Biochemist: The target is a bacterial heme oxygenase: MSTQENVIPFAQYLKENSRTTHDSVDELVMSVKPFDNPENYTRFLQLQAVFHKIVDGIYKDPALNEKIPGLAELARYDAVMLDLKDLNGSEKAIATPIPQPQGMEALGWLYCAEGSNVGAAFLFKDAQNKLGFTAEHGAHHLAPHADGRGKHWREFVEQLNGLGITGADQETALKGALDAFAFYKVLVREIFELPAAA

The starting nanobody, numbered sequentially, is: QVQLQESGGGLVQPGGSLRLSCAASGFTFGRYQMYWVRQAPEKGLEWVSTIDEDGTAMYYKDSVKGRFTVSRDNAKNTLYLQMNSLKPEDAAQYYCARLTVFPWANGYRGQGTQVTVSS

Backbone model:
């Protein structure tokens, strides 16, 4: 018997304990048809701009960058703003208060934001196939890193797992991840003007 | 809850054909776009094909256009990939996948099915 079987890496902990909420986000995003036309895509970019602005501060946190070298370079807010400019759009103000996650909660938000890079592979293909956008026009923030999505994700996960996060800190980070998920649904509903959740 | 199970892989000679299937459960299959992706040894995950919710729009990686056909049967919750004129470079583990915005479900994909093309 190995003590290794009793320890779940931090990234796996977040993954396994957040599965139950992701279907509702995916269904909501599918329902607003973000790639059906440029107008829907502009609203999707406005949603992405709000979300990536929140996490931009986390990516650029000096204390986190000491622990995860190169983290600030992974931020995608500037790329979202390039995409908005390409669509002749601008940021959209929302009525819902903007979360300001801190500490271990912010780490949960960071996991969600950086983890979205795998989903971005599918979204990038949708933007290309349905709207004709490219990594250089309209879909900058969805494009892969120069050295590939898989390599960046594996390196990020290794760095995240190496932080030694355990116990109550893991639970606090999980709450952050679940809050990010919940807020993303709020953004979809507000920016696409959908009814509030029943 | 979400489960995808690929099948139909195997060993074929160059020029041969295989038909892959993906059985879906745990979600409303007909409301989702579906994707085929593949991974060769020591390579990243590579997009192959996309099919819309109702099966009316299909998209393919350039290198497989004219050789591969994606289809779906929403009554059976099943996705298919017909692969014709197979080439050695098509050898990979093939996965079906469902859209996810946050990749904790990274793998709203199954365990995959191996396609081997050998002369």
């Amino acid at each position: 018997m190995s003590t290794q079987e009793n320890v779940i890496p931090f990234a796996q902990y977040l993954k396994e304990n957040s599965r139950t909420t992701h279907d509702s986000v995916d269904e909501l995003v599918m329902s607003v048809k973000p790639f059906d036309n440029p107008e829907n895509y502009t609203r999707f970019l406005q949603l992405q701009a709000v979300f990536h602005k929140i996490v931009d501060g986390i990516y650029k946190d000096p204390a986190l960058n000491e622990k995860i070298p190169g983290l600030a370079e992974l931020a995608r807010y500037d790329a979202v703003m390039l995409d908005l400019k390409d669509l002749n759009g601008s940021e959209k103000a929302i009525a819902t208060p903007i979360p300001q996650p801190q500490g271990m909660e912010a780490l949960g938000w960071l996991y969600c934001a950086e983890g979205s890079n795998v989903g971005a592979a599918f979204l990038f293909k949708d933007a290309q196939n349905k709207l004709g956008f490219t990594a250089e026009h309209g879909a900058h923030h969805l494009a892969p890193h120069a050295d590939g999505r898989g390599k960046h994700w594996r390196e990020f996960v290794e760095q995240l797992n190496g932080l030694g996060i355990t116990g109550a800190d893991q639970e606090t980070a999980l709450k952050g991840a679940l809050d990010a998920f919940a807020f993303y649904k709020v953004l979809v509903r507000e920016i696409f003007e959908l009814p509030a959740a029943a | 809850q979400v489960q995808l199970q690929e099948s139909g892989g195997g060993l074929v000679q160059p020029g041969g054909s295989l038909r892959l299937s993906c059985a879906a459960s745990g979600f409303t299959f007909g409301r989702y776009q579906m994707y085929w992706v593949r991974q060769a040894p020591e390579k990243g995950l590579e997009w192959v094909s996309t099919i819309d919710e109702d099966g009316t729009a299909m998209y393919y990686k350039d290198s497989v256009k004219g050789r591969f056909t994606v289809s779906r049967d929403n009554a059976k919750n099943t996705l298919y990939l017909q692969m014709n004129s197979l080439k050695p470079e098509d050898a990979a583990q093939y996965y079906c996948a469902r859209l996810t915005v946050f990749p904790w479900a990274n793998g709203y994909r199954g365990q995959g099915t191996q396609v081997t093309v050998s002369s």

Structural biologist: Every structure and binding outcome here is a prediction from modelled complexes, not a measurement.

Biochemist: How does the nanobody bind with Val101→Arg and Pro103→Phe in CDR3?

Structural biologist: Far more weakly, by prediction. The originals rest against the target's Val29, Tyr184 and Gly115, and the variant has no reliable placement. Bulkier side chains may not fit. The starting design remains our baseline.

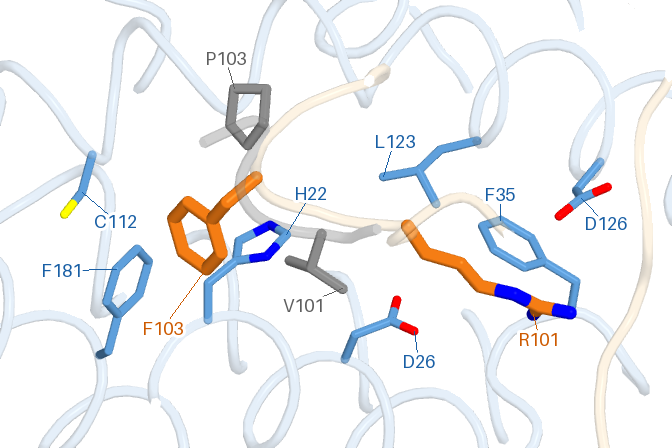
Val101→Arg and Pro103→Phe near target Asp26 and Cys112, with old side chains gray, new ones orange and target residues blue. Here and below, any dashes link polar atoms that lie close in one sampled model; the text goes by what most predictions agree on, which may be fewer bonds.

Biochemist: Would Tyr35→Thr with Arg98→Leu tighten or loosen the grip?

Structural biologist: Loosen it greatly in the model, so both are dropped. CDR1's Tyr35 hydrogen-bonds to target Asp126, and CDR3's Arg98 forms salt bridges with target Asp23 and Asp26. Losing either could explain why no convincing complex emerges.

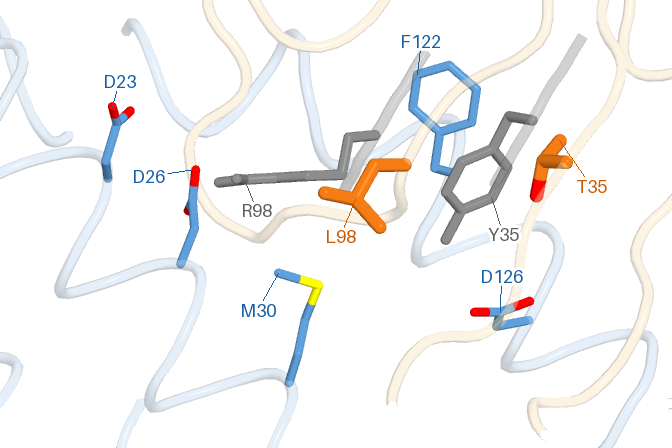
Tyr35→Thr and Arg98→Leu near target Asp23, Asp26, Phe122 and Asp126.

Biochemist: Does binding rise after Gln33→Asn in CDR1?

Structural biologist: Yes, predicted binding rises, making this the baseline. The shorter amide keeps the hydrogen bond to target Asp126 but leaves Met30 and Lys130. Meanwhile, binder Pro103 gains target Tyr111 and Trp153, so the benefit may be indirect.

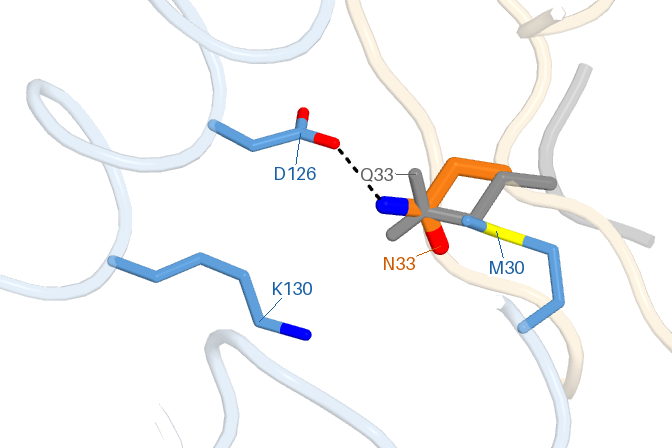
Gln33→Asn near target Met30, Asp126 and Lys130.

Biochemist: How does Pro103→Asp compare with that baseline?

Structural biologist: Its predicted binding is similar, and it isn't kept. Aspartate trades the target's Tyr111, Gly115 and Trp153 for His22, while binder Arg98 gains a salt bridge to target Asp23. These changes may cancel.

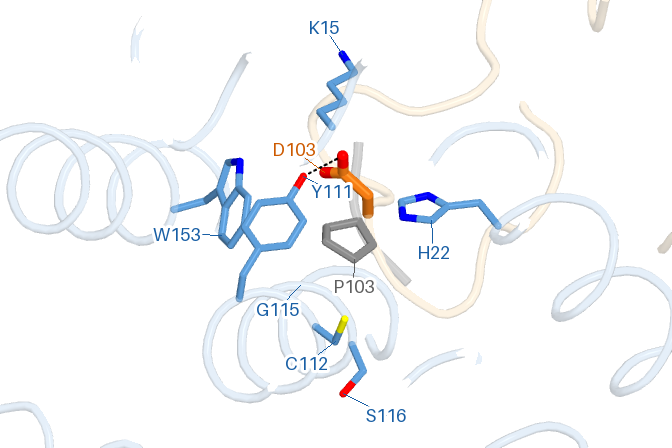
Pro103→Asp near target His22, Tyr111, Gly115 and Trp153.

Biochemist: Would Val101→Arg alone tighten or loosen the hold?

Structural biologist: Loosen it sharply, the prediction says, so valine stays. Arginine adds hydrogen bonds to target Gln48 and Tyr184, but binder Phe102 loses its packing against target Cys112 and Tyr184. A long, charged side chain seems to disturb its neighbor's hydrophobic fit.

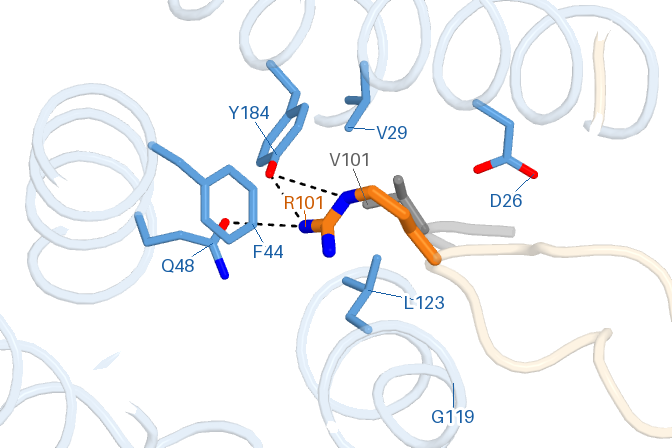
Val101→Arg near target Val29, Gln48, Leu123 and Tyr184.

Biochemist: Does binding rise with Leu99→Gln and Trp104→Gly in CDR3?

Structural biologist: No, computed binding stays flat, and neither is adopted. Glutamine exchanges packing on target Phe122 and Leu123 for a hydrogen bond to Asp126. Glycine gives up tryptophan's hold on target Lys15, Arg19 and His22, though new contacts elsewhere may compensate.

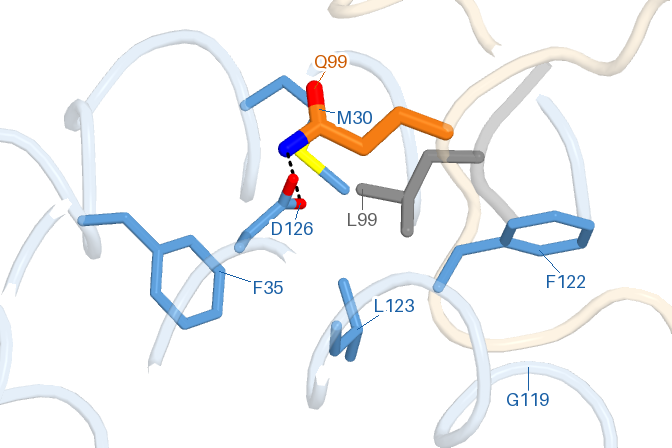
Leu99→Gln near target Met30, Phe122, Leu123 and Asp126.

Biochemist: How does the variant with Tyr59→Leu and Asn106→Val bind?

Structural biologist: Much more weakly in the prediction, with no dependable binding geometry, so both are discarded. CDR2's Tyr59 lies against target Asn129 and Lys130, whereas CDR3's Asn106 has no lasting partner. Either lost packing or an altered loop shape could be responsible.

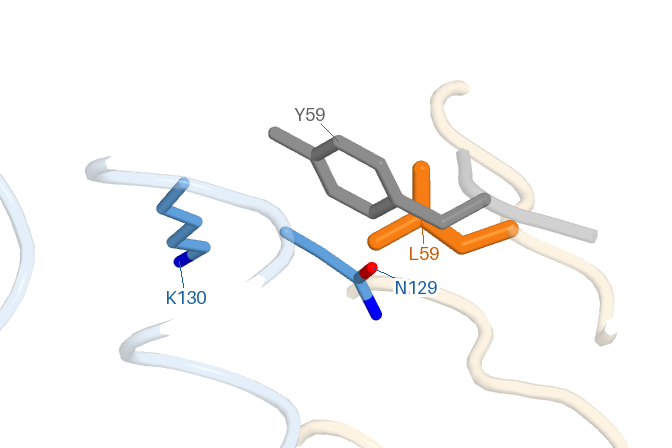
Tyr59→Leu near target Asn129 and Lys130.

Biochemist: Would Tyr32→Phe with Pro103→Asp tighten or loosen the grip?

Structural biologist: Tighten it, as modelled, and both join the baseline. In CDR1, phenylalanine still contacts target Asp26, Glu27 and Met30, but loses the hydrogen bond to Glu27's backbone. Binder Asp103 again meets target His22. Since Pro103→Asp alone is neutral, Phe32 or the combination probably supplies the gain.

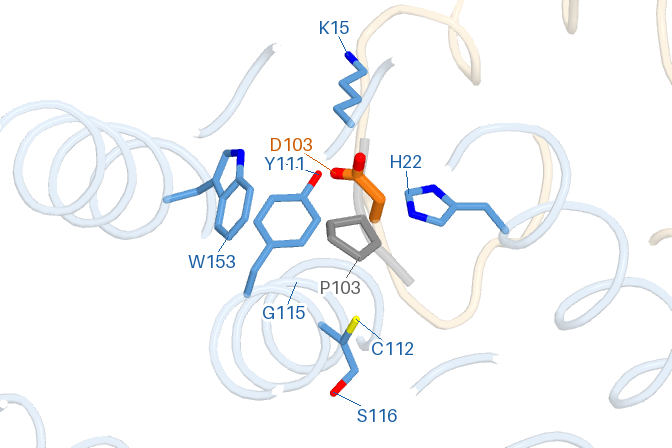
Pro103→Asp near target His22, Tyr111, Gly115 and Trp153.

Biochemist: Does binding rise after Leu99→Asn?

Structural biologist: No, it is predicted to hold level, so leucine stays. Asparagine keeps target Met30 but loses Leu123. New hydrogen bonds from binder Thr28 to target Glu27 may offset that.

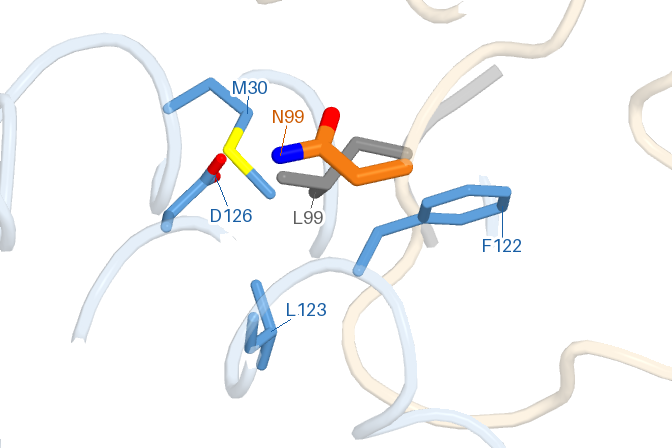
Leu99→Asn near target Met30 and Leu123.

Biochemist: How does Arg31→Lys with Leu99→Ala compare?

Structural biologist: Expected binding roughly matches the baseline, which stands. Lysine preserves CDR1's salt bridge to target Glu27. Alanine only grazes target Met30 and loses Leu123, suggesting that leucine's packing contributes little.

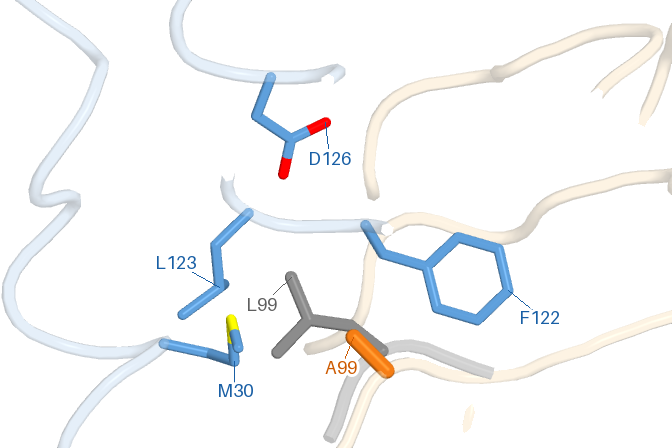
Leu99→Ala near target Met30, Phe122 and Leu123.

Biochemist: Would Thr100→Ser and Gly107→Glu in CDR3 tighten or loosen binding?

Structural biologist: Likely neither, by prediction, so they are left out. Serine retains the hydroxyl and the hydrogen bond to target Asp26. Glutamate adds salt bridges to target Lys15 and Arg19 without evident benefit.

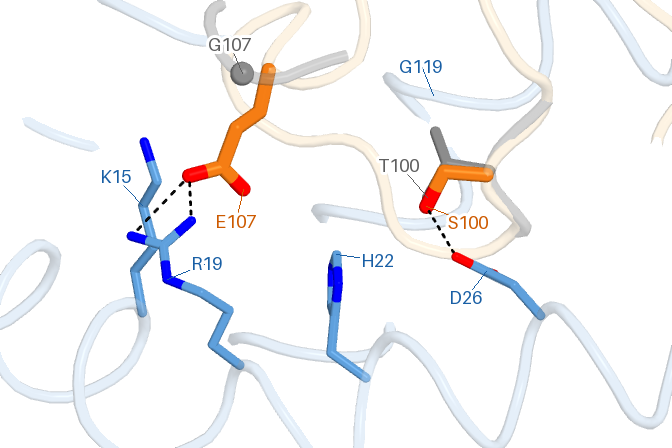
Thr100→Ser and Gly107→Glu near target Lys15, Arg19 and Asp26.

Biochemist: Does Trp104→Phe raise binding?

Structural biologist: No, modelled binding stays flat, and tryptophan remains. In this baseline it merely brushes target Val118, while phenylalanine nestles among the target's His22, Tyr111, Trp153 and Phe181. The contacts don't explain why that brings no gain.

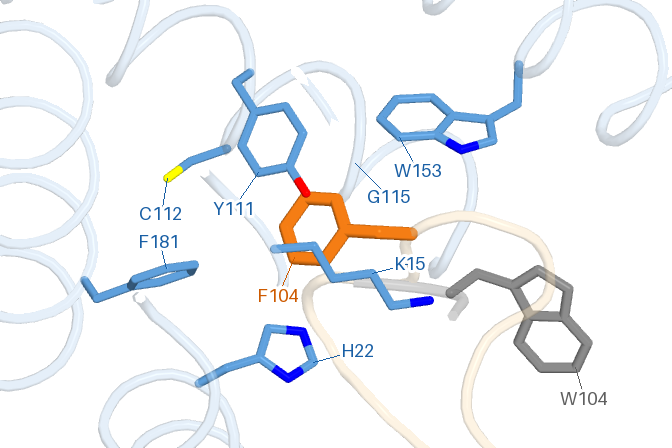
Trp104→Phe near target Tyr111, Trp153 and Phe181, with the old binder overlaid on the new pose.

Biochemist: How does the nanobody bind with Asp52→Glu and Gly107→Glu?

Structural biologist: About as the baseline does, by computation, so neither is kept. The longer Glu52 in CDR2 reaches target Lys130 for a salt bridge, and binder Glu107 now rests on target Val118. Binder Tyr108 loses its hydrogen bond to target Asp23, perhaps cancelling any gain.

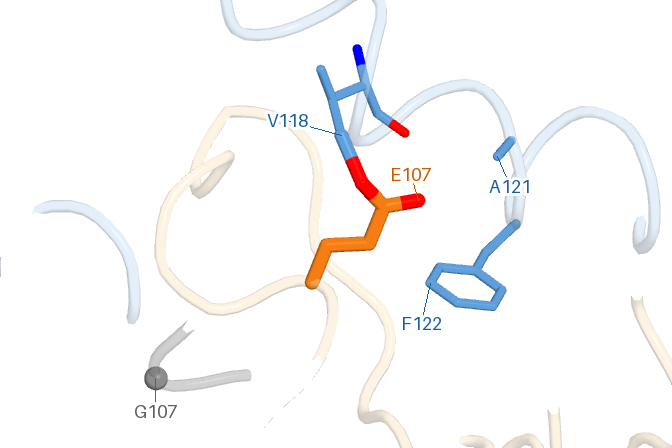
Gly107→Glu near target Val118 and Phe122, with the old binder overlaid on the new pose.

Biochemist: Would Glu53→Pro with Thr100→Ala tighten or loosen the grip?

Structural biologist: Probably neither, the model suggests, and the baseline holds. Proline removes CDR2's salt bridge to target Lys33, and alanine removes a hydrogen bond to target Asp26. Both links appear dispensable.

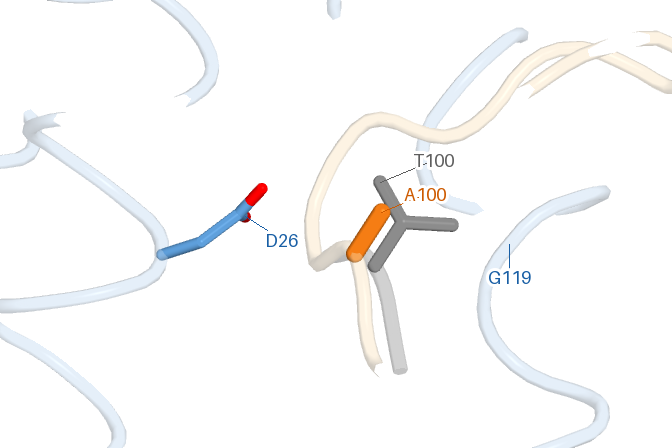
Thr100→Ala near target Asp26 and Gly119.

Biochemist: Does binding rise after Thr100→Arg and Phe102→Gln?

Structural biologist: No, predicted binding falls steeply, and both are rejected. Arginine brings positive charge close to target Lys15. Phenylalanine fills a largely hydrophobic target pocket including Val25, Phe51, Phe181 and Tyr184, where glutamine retains only Phe181. Repulsion and lost packing are both plausible, and this step cannot separate them.

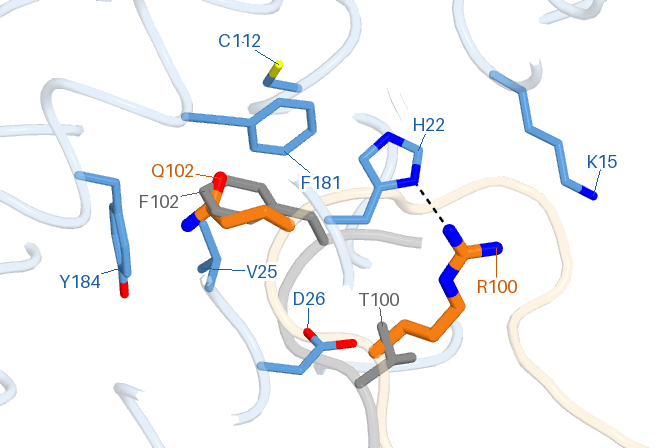
Thr100→Arg and Phe102→Gln near target Lys15, Val25, Phe181 and Tyr184.

Biochemist: How does Gly26→His with Arg98→Asn compare?

Structural biologist: It is expected to bind far more weakly, so the baseline stays. CDR1's position 26 makes no stable target contact either way. Neutral asparagine loses the salt bridges to target Asp23 and Asp26, the likelier cause, although that mutation is not isolated.

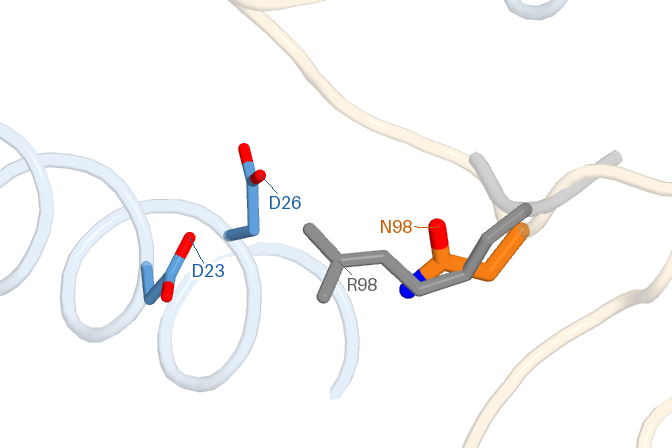
Arg98→Asn near target Asp23 and Asp26.

Biochemist: Would Gly107→Glu alone tighten or loosen the hold?

Structural biologist: Likely neither, as computed, so glycine stays. Glutamate pairs with target Lys15 and Arg19 where glycine has no steady partner. The cost of stripping water from those charges may consume the gain.

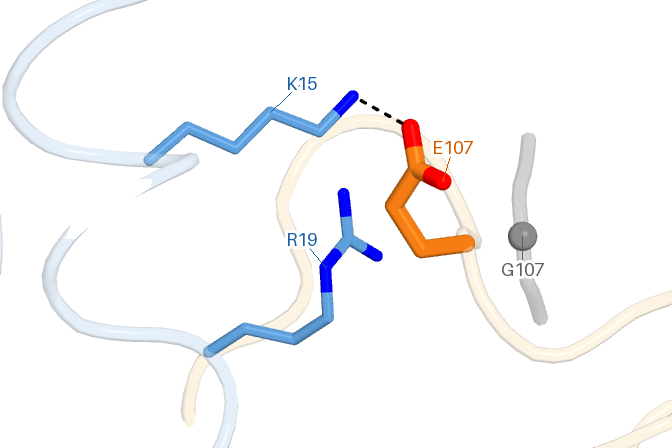
Gly107→Glu near target Lys15 and Arg19.

Biochemist: Does binding rise with Trp104→Phe and Ala105→Gly?

Structural biologist: Yes, predicted binding rises, and both are kept. Unlike tryptophan, phenylalanine settles among target Tyr111, Trp153 and Phe181, and its backbone now hydrogen-bonds to target Lys15. Binder residue 105 hardly contacts the target either way. Since Trp104→Phe alone is neutral, glycine's flexibility may help the loop seat itself.

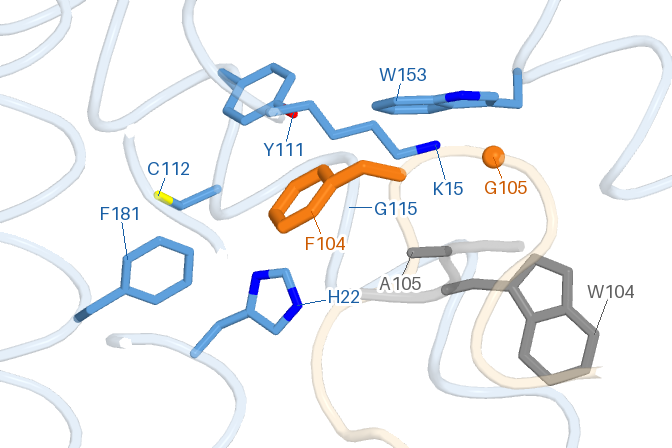
Trp104→Phe and Ala105→Gly near target Lys15, Tyr111 and Trp153, with the old binder overlaid on the new pose.

Biochemist: Which design is best overall?

Structural biologist: The one carrying Gln33→Asn, Tyr32→Phe, Pro103→Asp, Trp104→Phe and Ala105→Gly, predicted to bind far better than the start: QVQLQESGGGLVQPGGSLRLSCAASGFTFGRFNMYWVRQAPEKGLEWVSTIDEDGTAMYYKDSVKGRFTVSRDNAKNTLYLQMNSLKPEDAAQYYCARLTVFDFGNGYRGQGTQVTVSS

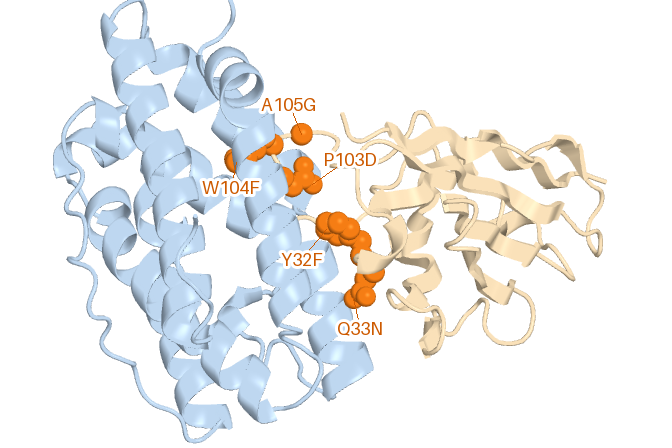
The final complex, with the target pale blue, the binder pale orange and mutated side chains as orange spheres.

Biochemist: What does this target want from a binder?

Structural biologist: The predictions favor a hydrophobic CDR3 core: compact Val101, Phe102 in the pocket, and Phe104 paired with flexible Gly105. Around it, they favor positive Arg98 facing the target's Asp23 and Asp26, binder Asn33 and Tyr35 hydrogen-bonding to target Asp126, and aromatic rings at binder positions 32 and 59, with Phe32 accompanied by Asp103. Several of these preferences rest on paired mutations.

Binder positions 99 and 100 tolerate smaller side chains, and extra salt bridges from positions 52 and 107 bring no predicted gain. The models argue against arginine at 101 and, less certainly, against arginine at 100, a polar residue at 102 or removing the charge at 98.